The target is a YbjN domain-containing protein from Brevibacterium.

Target sequence: MTALDILHTWATNSDVEIDVVNDHHAVVVLPGEKKLKTAVSVKESHHSLDCQAFIIRRPDENHLTFATYLLRKNLELSMTAFAVDHLGDVYLRAAIPREAVTEDLIDRLMGEFLTVADSSFNELLVRGFITSMKKEWEWRVSRGESTRNLEAFRKILDPDAQKSDTRMSE

Starting minibinder sequence: NEIEKTVNERLSFFFQIEYYQELNIALQKKGLKPDPDDDDTDEIIEEKLQIMQEVLEEQLEKVEEEKKQQ

In silico complex, binder last:
């Protein structure tokens, strides 16, 4: 029984979407609340199961503090770690010895992928893209378009909310 | 490439974020690396470009449907 066979059994039992790429590679898609889809690429190599999930593209700004945030978050993780590729794109990854793979381990591992990706996503948006988010807020308001997808960030994006807080501190 | 430039230059921030996420999913399901690779054959480059276009069209269609609900 291969590690991918165990993964497939886990995905079936957990009602998780799985796509088999080949006999050494599968992709599972984990549903979240803030980051709606986290696709975990699972590759069985020589003696390991190598997992990685794309989290977010390279930040536009605040590169040092953004990277520092990722490194500090890694101290809180048990089986996964944030990583940045040569383009600056952010991933979570894990490498598991093939002999350690069980359905219970996969369940805990995929749970960590999902929880970390979903709970960190909005913070990564703010830290890496706040200028673009402010521009989009202003553009949508100026055109009378919906700001629904930005509401989680309203306190940071809406100048009137910021001005109100500043005036109160006088 | 030109598709990537269009997404980055002409479309909203959240559209860009969602596009890259969906593109990464689509490429991984085909066993293709999301980032450029000097070893990519012409066939692989063409397949990546086709997937990029398909994901873009799907995401644009999704935006138009969301506007109808406003």
């Amino acid at each position: 029984m291969t590690a991918l066979d165990i993964l497939h059994t886990w995905a079936t039992n957990s009602d998780v979407e799985i796509d088999v790429v080949n006999d050494h590679h599968a992709v599972v898609v984990l549903p979240g609340e803030k980051k709606l889809k986290t696709a975990v690429s699972v590759k069985e190599s020589h003696h390991s199961l190598d997992c990685q999930a794309f989290i977010i593209r390279r930040p536009d700004e605040n590169h040092l503090t953004f990277a520092t945030y990722l490194l500090r978050k890694n101290l809180e993780l048990s089986m996964t770690a944030f990583a940045v590729d040569h383009l600056g794109d952010v991933y979570l990854r894990a490498a598991i010895p093939r002999e350690a793979v069980t359905e219970d381990l996969i369940d805990r591992l995929m749970g960590e992928f999902l929880t970390v990706a979903d709970s960190s996503f909005n913070e990564l948006l703010v830290r890496g893209f706040i200028t673009s988010m402010k521009k989009e807020w202003e553009w949508r308001v100026s055109r009378g378009e919906s700001t629904r997808n930005l509401e989680a960030f309203r306190k940071i994006l809406d100048p009137d909310a910021q001005k109100s807080d500043t005036r109160m501190s006088e | 490439n030109e598709i990537e430039k269009t997404v980055n230059e002409r479309l909203s921030f959240f559209f860009q974020i969602e596009y890259y996420q969906e593109l990464n999913i689509a490429l991984q399901k085909k066993g293709l690396k999301p980032d450029p690779d000097d070893d990519d054959t012409d066939e692989i480059i063409e397949e990546k470009l086709q997937i990029m276009q398909e994901v873009l069209e799907e995401q644009l269609e999704k935006v138009e449907e969301e506007k109808k609900q406003q």

Every structure and effect on binding below is a model's prediction, presumably a reasonable guess but never a measurement.

Q: Binder Lys29 forms salt bridges with target Glu17 and Asp19, while binder Pro36 grazes target Leu87. Is predicted binding lower or higher after K29R/P36E?

A: Neither; it is essentially the same. Arg29 keeps both bridges and Glu36 hardly reaches the target, suggesting that either positive side chain serves at 29. The starting design remains the parent sequence, on which mutants are built.

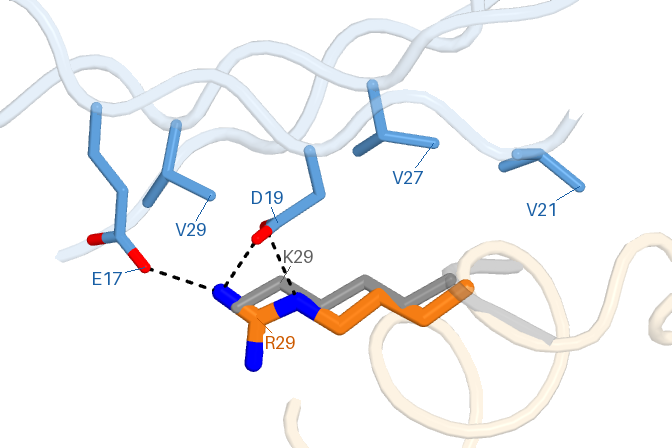
K29R beside target Glu17 and Asp19, with the old side chain gray, the new one orange and target residues blue. These views use one predicted model apiece and draw its polar contacts as dashes; the text goes by what most predictions agree on, which may be fewer bonds.

Q: Binder Glu22 pairs with target Lys37, Asn24 rests on target Phe54, and Gly31 skims target Val21 and His25. Is it true that E22Q/N24I/G31F would leave binding unaffected?

A: No, binding is predicted to drop. Ile24 and Phe31 find no new partners, while binder Gln22 and Ile25 both lose hold of target Lys37. That loosening may matter, but no single mutation can be blamed.

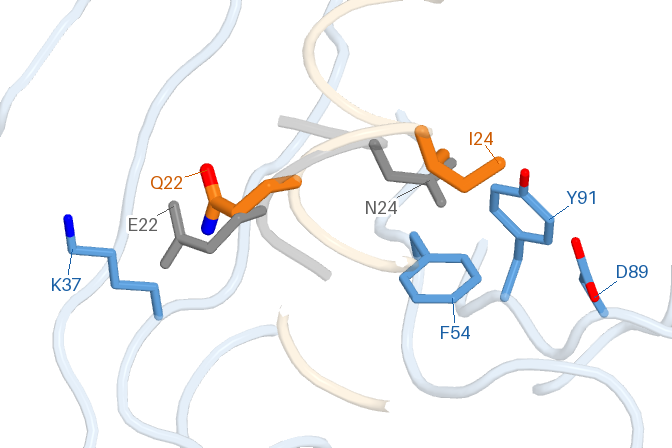
N24I and E22Q with target Lys37 and Phe54.

Q: Binder Ile17 lies against target Arg57, Leu125 and Phe129, and Lys30 just reaches target Val21. Does I17W/K30W bind better or worse than the parent sequence?

A: Worse, by prediction. Trp30 stays marginal, while Trp17 meets target Ile56, Phe121 and Leu125. Binder Gln21 and Ile25 lose some packing, so the large ring at 17 may be displacing its helix, though it is not tested alone.

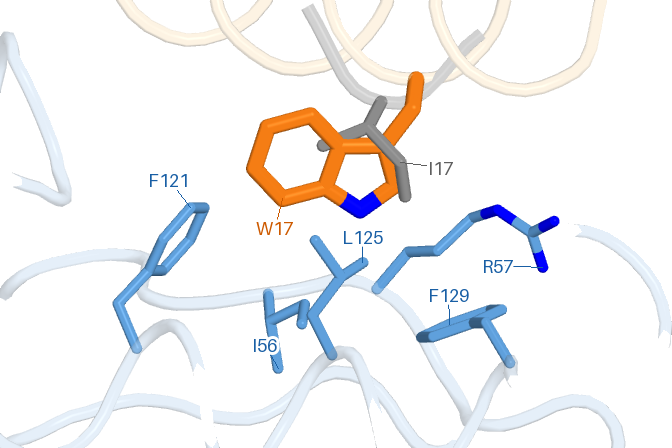
I17W among target Ile56, Arg57, Phe121, Leu125 and Phe129.

Q: Binder Asn24 contacts target Phe54, and the loop residue Gly31 sits near target Val21 and His25. Is N24L/G31Y favourable or unfavourable for binding?

A: Strongly unfavourable in the prediction. The binder cannot be placed reliably, so no contacts explain the loss. Both mutants combining a hydrophobic residue at 24 with a ring at 31 fare poorly; perhaps the loop needs glycine's flexibility.

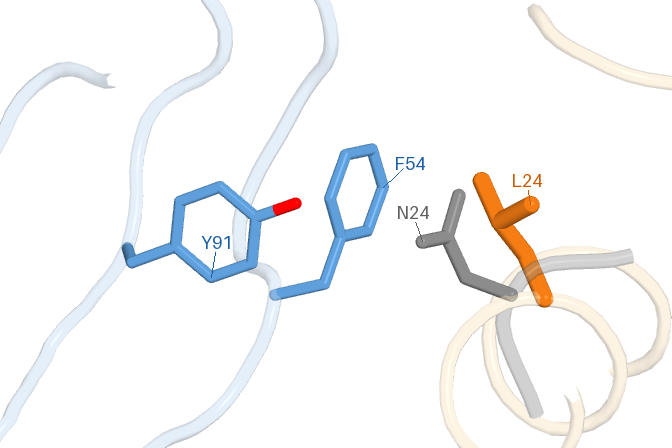
N24L near target Phe54 and Tyr91, with the mutant laid onto the parent's pose.

Q: Binder Phe14 touches target Asn149 and Leu150, with a backbone hydrogen bond to Glu136. Binder Gln21 hydrogen-bonds to target Lys35 and leans on Phe54 and Phe121. Would F14M/Q21N be preferred over the parent sequence?

A: Yes, it is predicted to bind better and becomes the parent sequence. Met14 preserves the old contacts. The shorter Asn21 keeps target Lys35 and trades aromatic packing for a hydrogen bond to the Lys37 backbone. Either that bond or methionine's flexibility could improve the fit.

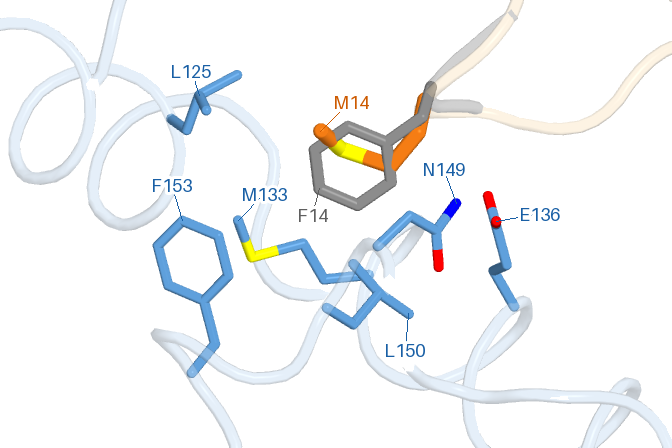
F14M with target Glu136, Asn149 and Leu150.

Q: Gln70, the binder's last residue, brushes target Ser146 and Arg148. Is binding lower or higher after Q70H?

A: Neither; computed binding is essentially the same, and the mutation is left behind. His70 makes equally faint contact, as seems natural for a chain end.

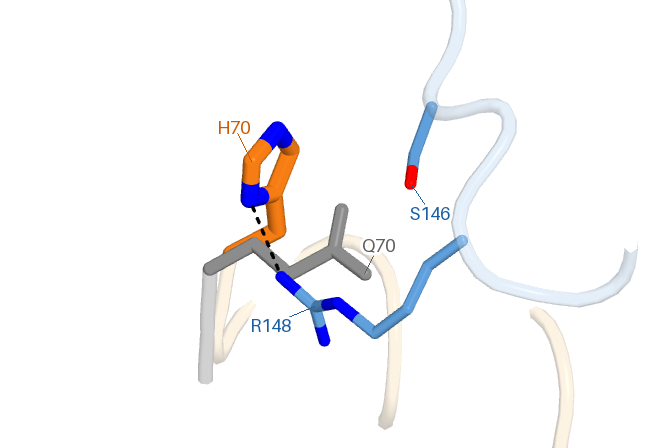
Q70H near target Ser146 and Arg148.

Q: Binder Tyr20 lies against target Arg57. Is it true that Y20R would leave binding unaffected?

A: No, binding is expected to rise, and Y20R joins the parent sequence. Arg20 rests on target Phe54 and forms a salt bridge with Asp89. This charge pairing, unavailable to tyrosine, probably accounts for the gain.

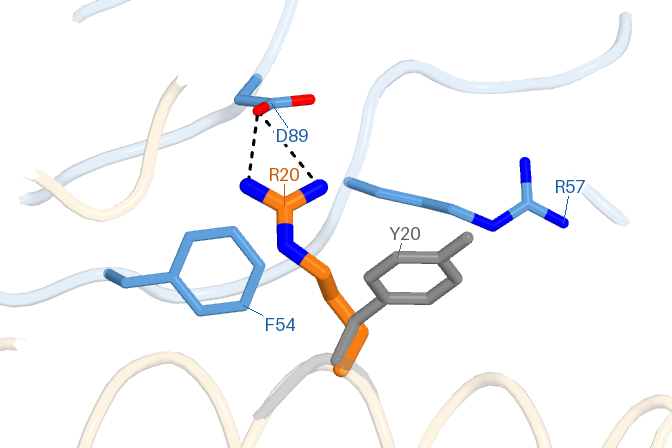
Y20R with target Phe54, Arg57 and Asp89.

Q: Asp35, in a binder loop, touches target Leu87 and sits near the like charges of target Asp85 and Asp89. Does D35A leave binding better or worse?

A: Neither; modelled binding looks about equal, so the parent sequence stands. Ala35 removes the repulsion but keeps only glancing contact, and the two effects may cancel.

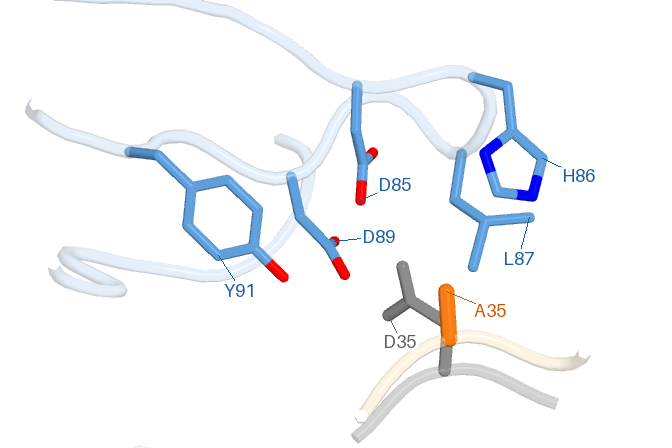
D35A beside target Asp85, His86, Leu87 and Asp89.

Q: Binder Ile17 now nestles against target Ile56 and Leu125. State whether I17Y is favourable or unfavourable for binding.

A: Unfavourable, with a large predicted loss. Tyr17 gives up both contacts and touches target Phe121 instead. Together with the tryptophan mutant, this suggests that the hydrophobic patch suits a compact aliphatic side chain better than a bulky ring.

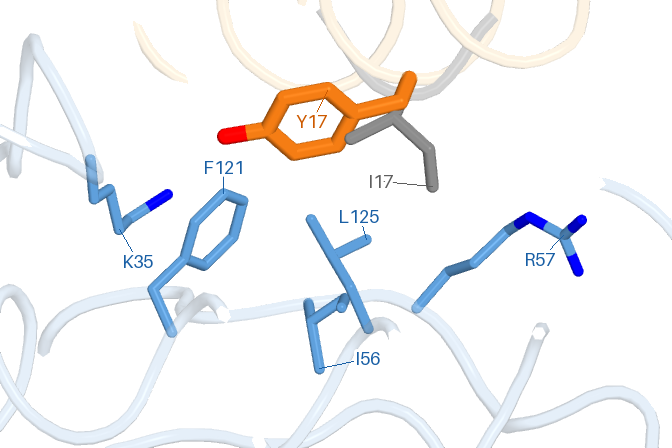
I17Y among target Ile56, Phe121 and Leu125.

Q: Binder Pro34 and Leu49 have no lasting target contact, while Asp35 touches target Leu87 near Asp85 and Asp89. Would P34Y/D35A/L49E be preferred for engaging the target?

A: Yes, it binds better in the model and becomes the parent sequence. Tyr34 and Ala35 both settle on target Leu87; Glu49, in the binder's third helix, finds no steady target partner. Since D35A alone is neutral, the gain presumably needs at least one other mutation, plausibly through Tyr34's packing.

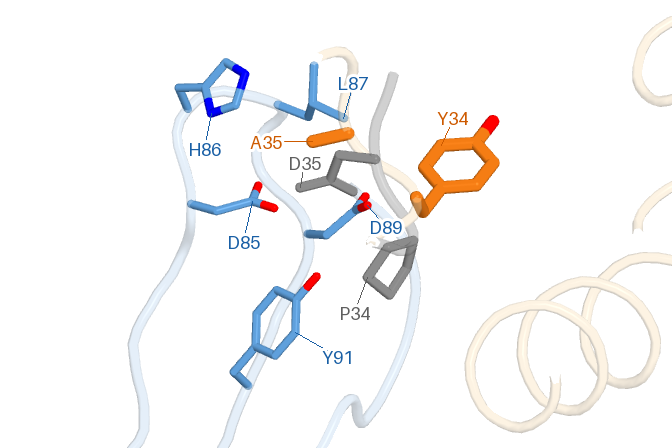
D35A and P34Y with target Asp85, Leu87 and Asp89.

Q: Binder Asn21 hydrogen-bonds to target Lys35 and the Lys37 backbone, and Lys29 pairs with target Glu17 and Asp19. Is binding lower or higher after N21F/K29R?

A: Lower, as computed. Arg29 retains its salt bridges, but Phe21 exchanges the hydrogen bonds for packing against target Leu36, Lys37 and Phe54. Because an earlier mutant tolerates K29R, losing the amide at 21 is the likelier cause.

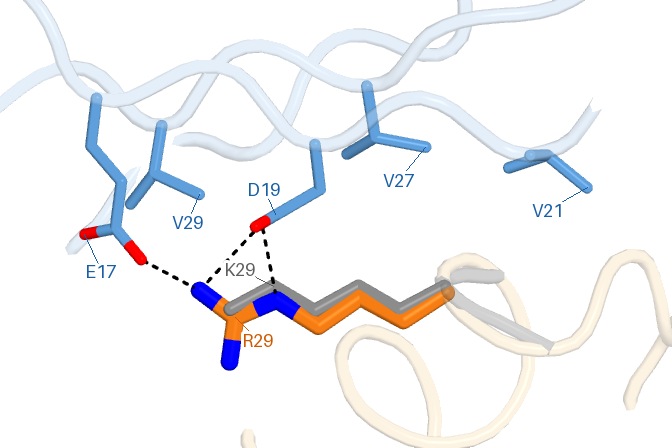
K29R with target Glu17 and Asp19.

Q: Binder Met14 contacts target Asn149 and Leu150, and its backbone bonds to target Glu136. Is it true that M14Y would leave binding unaffected?

A: Yes, predicted binding is essentially unaffected, and Met14 stays. Tyr14 loses target Leu150 but keeps Asn149 and the backbone bond, which may explain the tolerance since that bond needs no particular side chain.

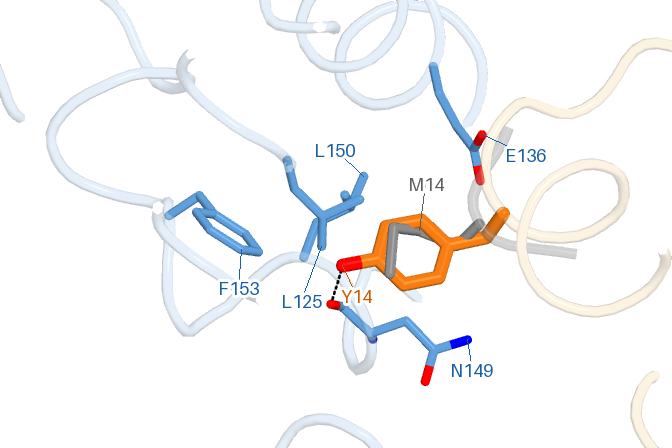
M14Y beside target Glu136, Asn149 and Leu150.

Q: Binder Phe15, early in the second helix, makes no consistent contact with the target. Does F15E bind better or worse than the parent sequence?

A: Better, by prediction, and the mutation is carried forward. Glu15 forms a salt bridge with target Arg140, and binder Ser12 gains hydrogen bonds to target Glu136 and Arg140. The acid appears to turn an idle position into part of a polar network.

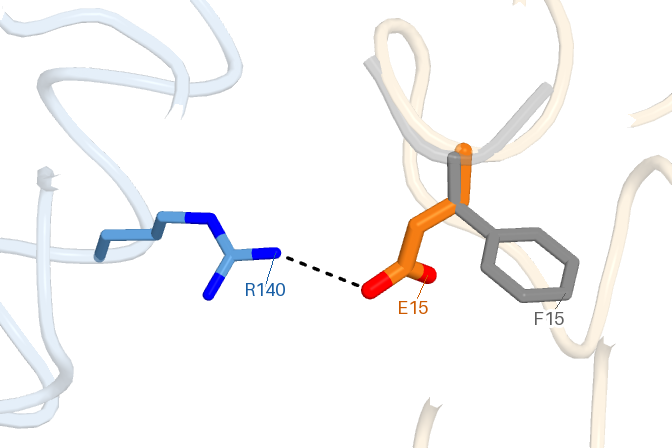
F15E with target Arg140.

Q: Binder Glu22 lies along target Lys37 and forms a salt bridge with it. State whether E22Y is favourable or unfavourable for binding.

A: Neither; it looks neutral in the model, and Glu22 is retained. Tyr22 loses the bridge but still lies against the lysine, so packing may be enough here.

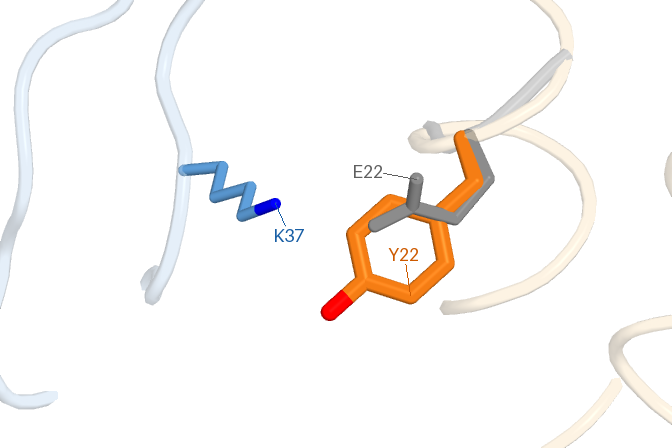
E22Y next to target Lys37.

Q: Binder Asn24 rests on target Phe54. Would the N24H mutant be preferred over the parent sequence?

A: No; neither is predicted to bind better. His24 adds contact with target Tyr91, but binder Arg20 leaves target Phe54 and approaches the like-charged Arg57, possibly offsetting the benefit.

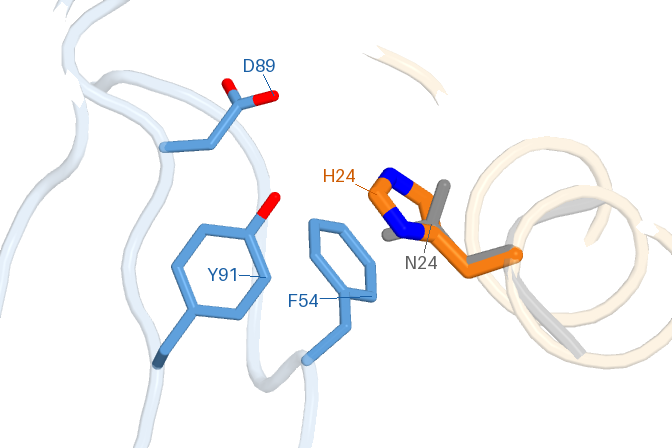
N24H with target Phe54 and Tyr91.

Q: Binder Gln28 skims the target's strands around Val27, Ala39 and Ser41, while binder Lys33 has no stable target partner. Is binding lower or higher after Q28M/K33T?

A: Neither; expected binding is much the same, and both mutations are set aside. Met28 fits against target Val27, Ala39, Ser41 and Ala53, while Thr33 stays unengaged. The contacts do not explain why the extra packing brings no gain.

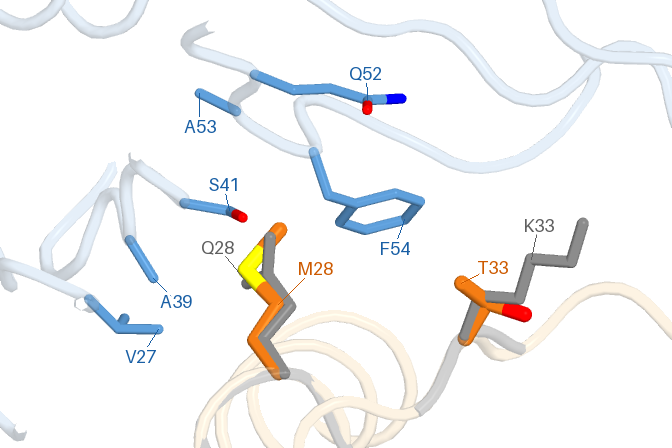
Q28M and K33T with target Val27, Ala39, Ser41 and Ala53.

Q: Binder Arg20 pairs with target Asp89 and, like Asn24, touches target Phe54. Binder Ile25 covers target Lys37 and Ala39. Is it true that R20E/N24S/I25H would leave binding unaffected?

A: Yes, computed binding hardly moves, and the parent sequence is unchanged. Glu20 pairs with target Arg57, Ser24 keeps target Phe54, and His25 hydrogen-bonds to target Asp19 and Lys37. Binder Lys29 loses its salt bridges, however, so gains and losses may balance.

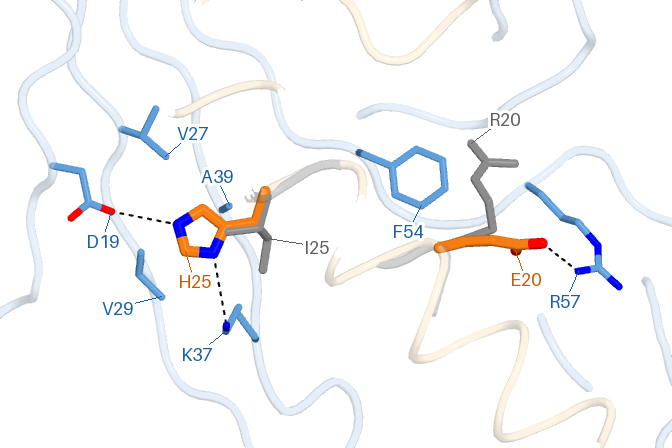
I25H and R20E among target Asp19, Lys37, Ala39 and Arg57.

Q: Binder Asn21 bonds to target Lys35 and the Lys37 backbone. Does N21Q leave binding better or worse?

A: Neither; predicted binding looks about equal, and Asn21 stays. Gln21 keeps target Lys35, bonds to the Ile55 backbone, and touches Phe54 and Phe121. Either amide seems to serve, which cautions against crediting Asn21 alone for the F14M/Q21N gain.

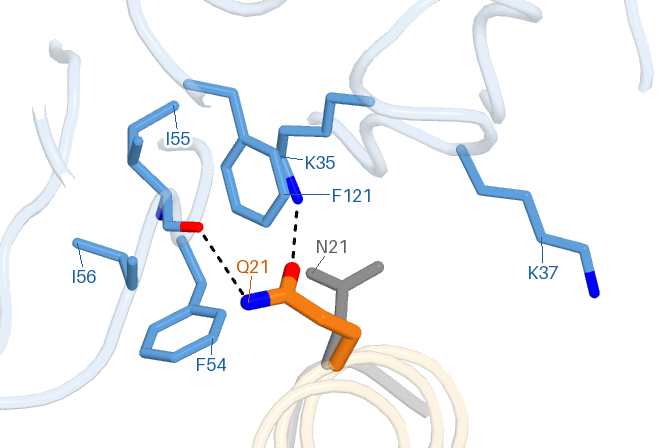
N21Q with target Lys35, Lys37, Phe54, Ile55 and Phe121.

The best design overall carries F14M/F15E/Y20R/Q21N/P34Y/D35A/L49E. Its interface is confidently modelled, and it is predicted to bind far better than the start.

Final sequence: NEIEKTVNERLSFMEQIEYRNELNIALQKKGLKYAPDDDDTDEIIEEKEQIMQEVLEEQLEKVEEEKKQQ

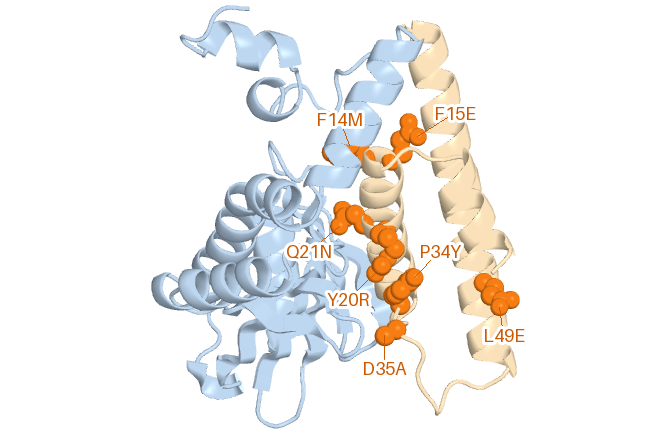
The final complex, with the target pale blue, the binder pale orange and side chains that differ from the start as orange spheres.

The predictions favour an interface carried by the binder's second helix. Its hydrophobic residues are Phe13 and a compact Ile17 against target Leu125 and Phe129, Met14 by target Leu150, and Ile25 over target Lys37 and Ala39. In the following binder loop, Tyr34 and Ala35 cover target Leu87.

Around these, the favoured side chains complement the target's polar groups: an acid at binder position 15 for target Arg140, arginine at 20 for target Asp89, an amide at 21 for target Lys35 and nearby backbone, glutamate or tyrosine at 22 along target Lys37, and a positive charge at 29 for target Glu17 and Asp19.

The predictions argue against large rings at binder position 17 and, less certainly, against phenylalanine at 21 or a hydrophobic residue at 24 combined with a ring in place of Gly31. Extra contact alone, as at 24 or 28, need not improve predicted binding.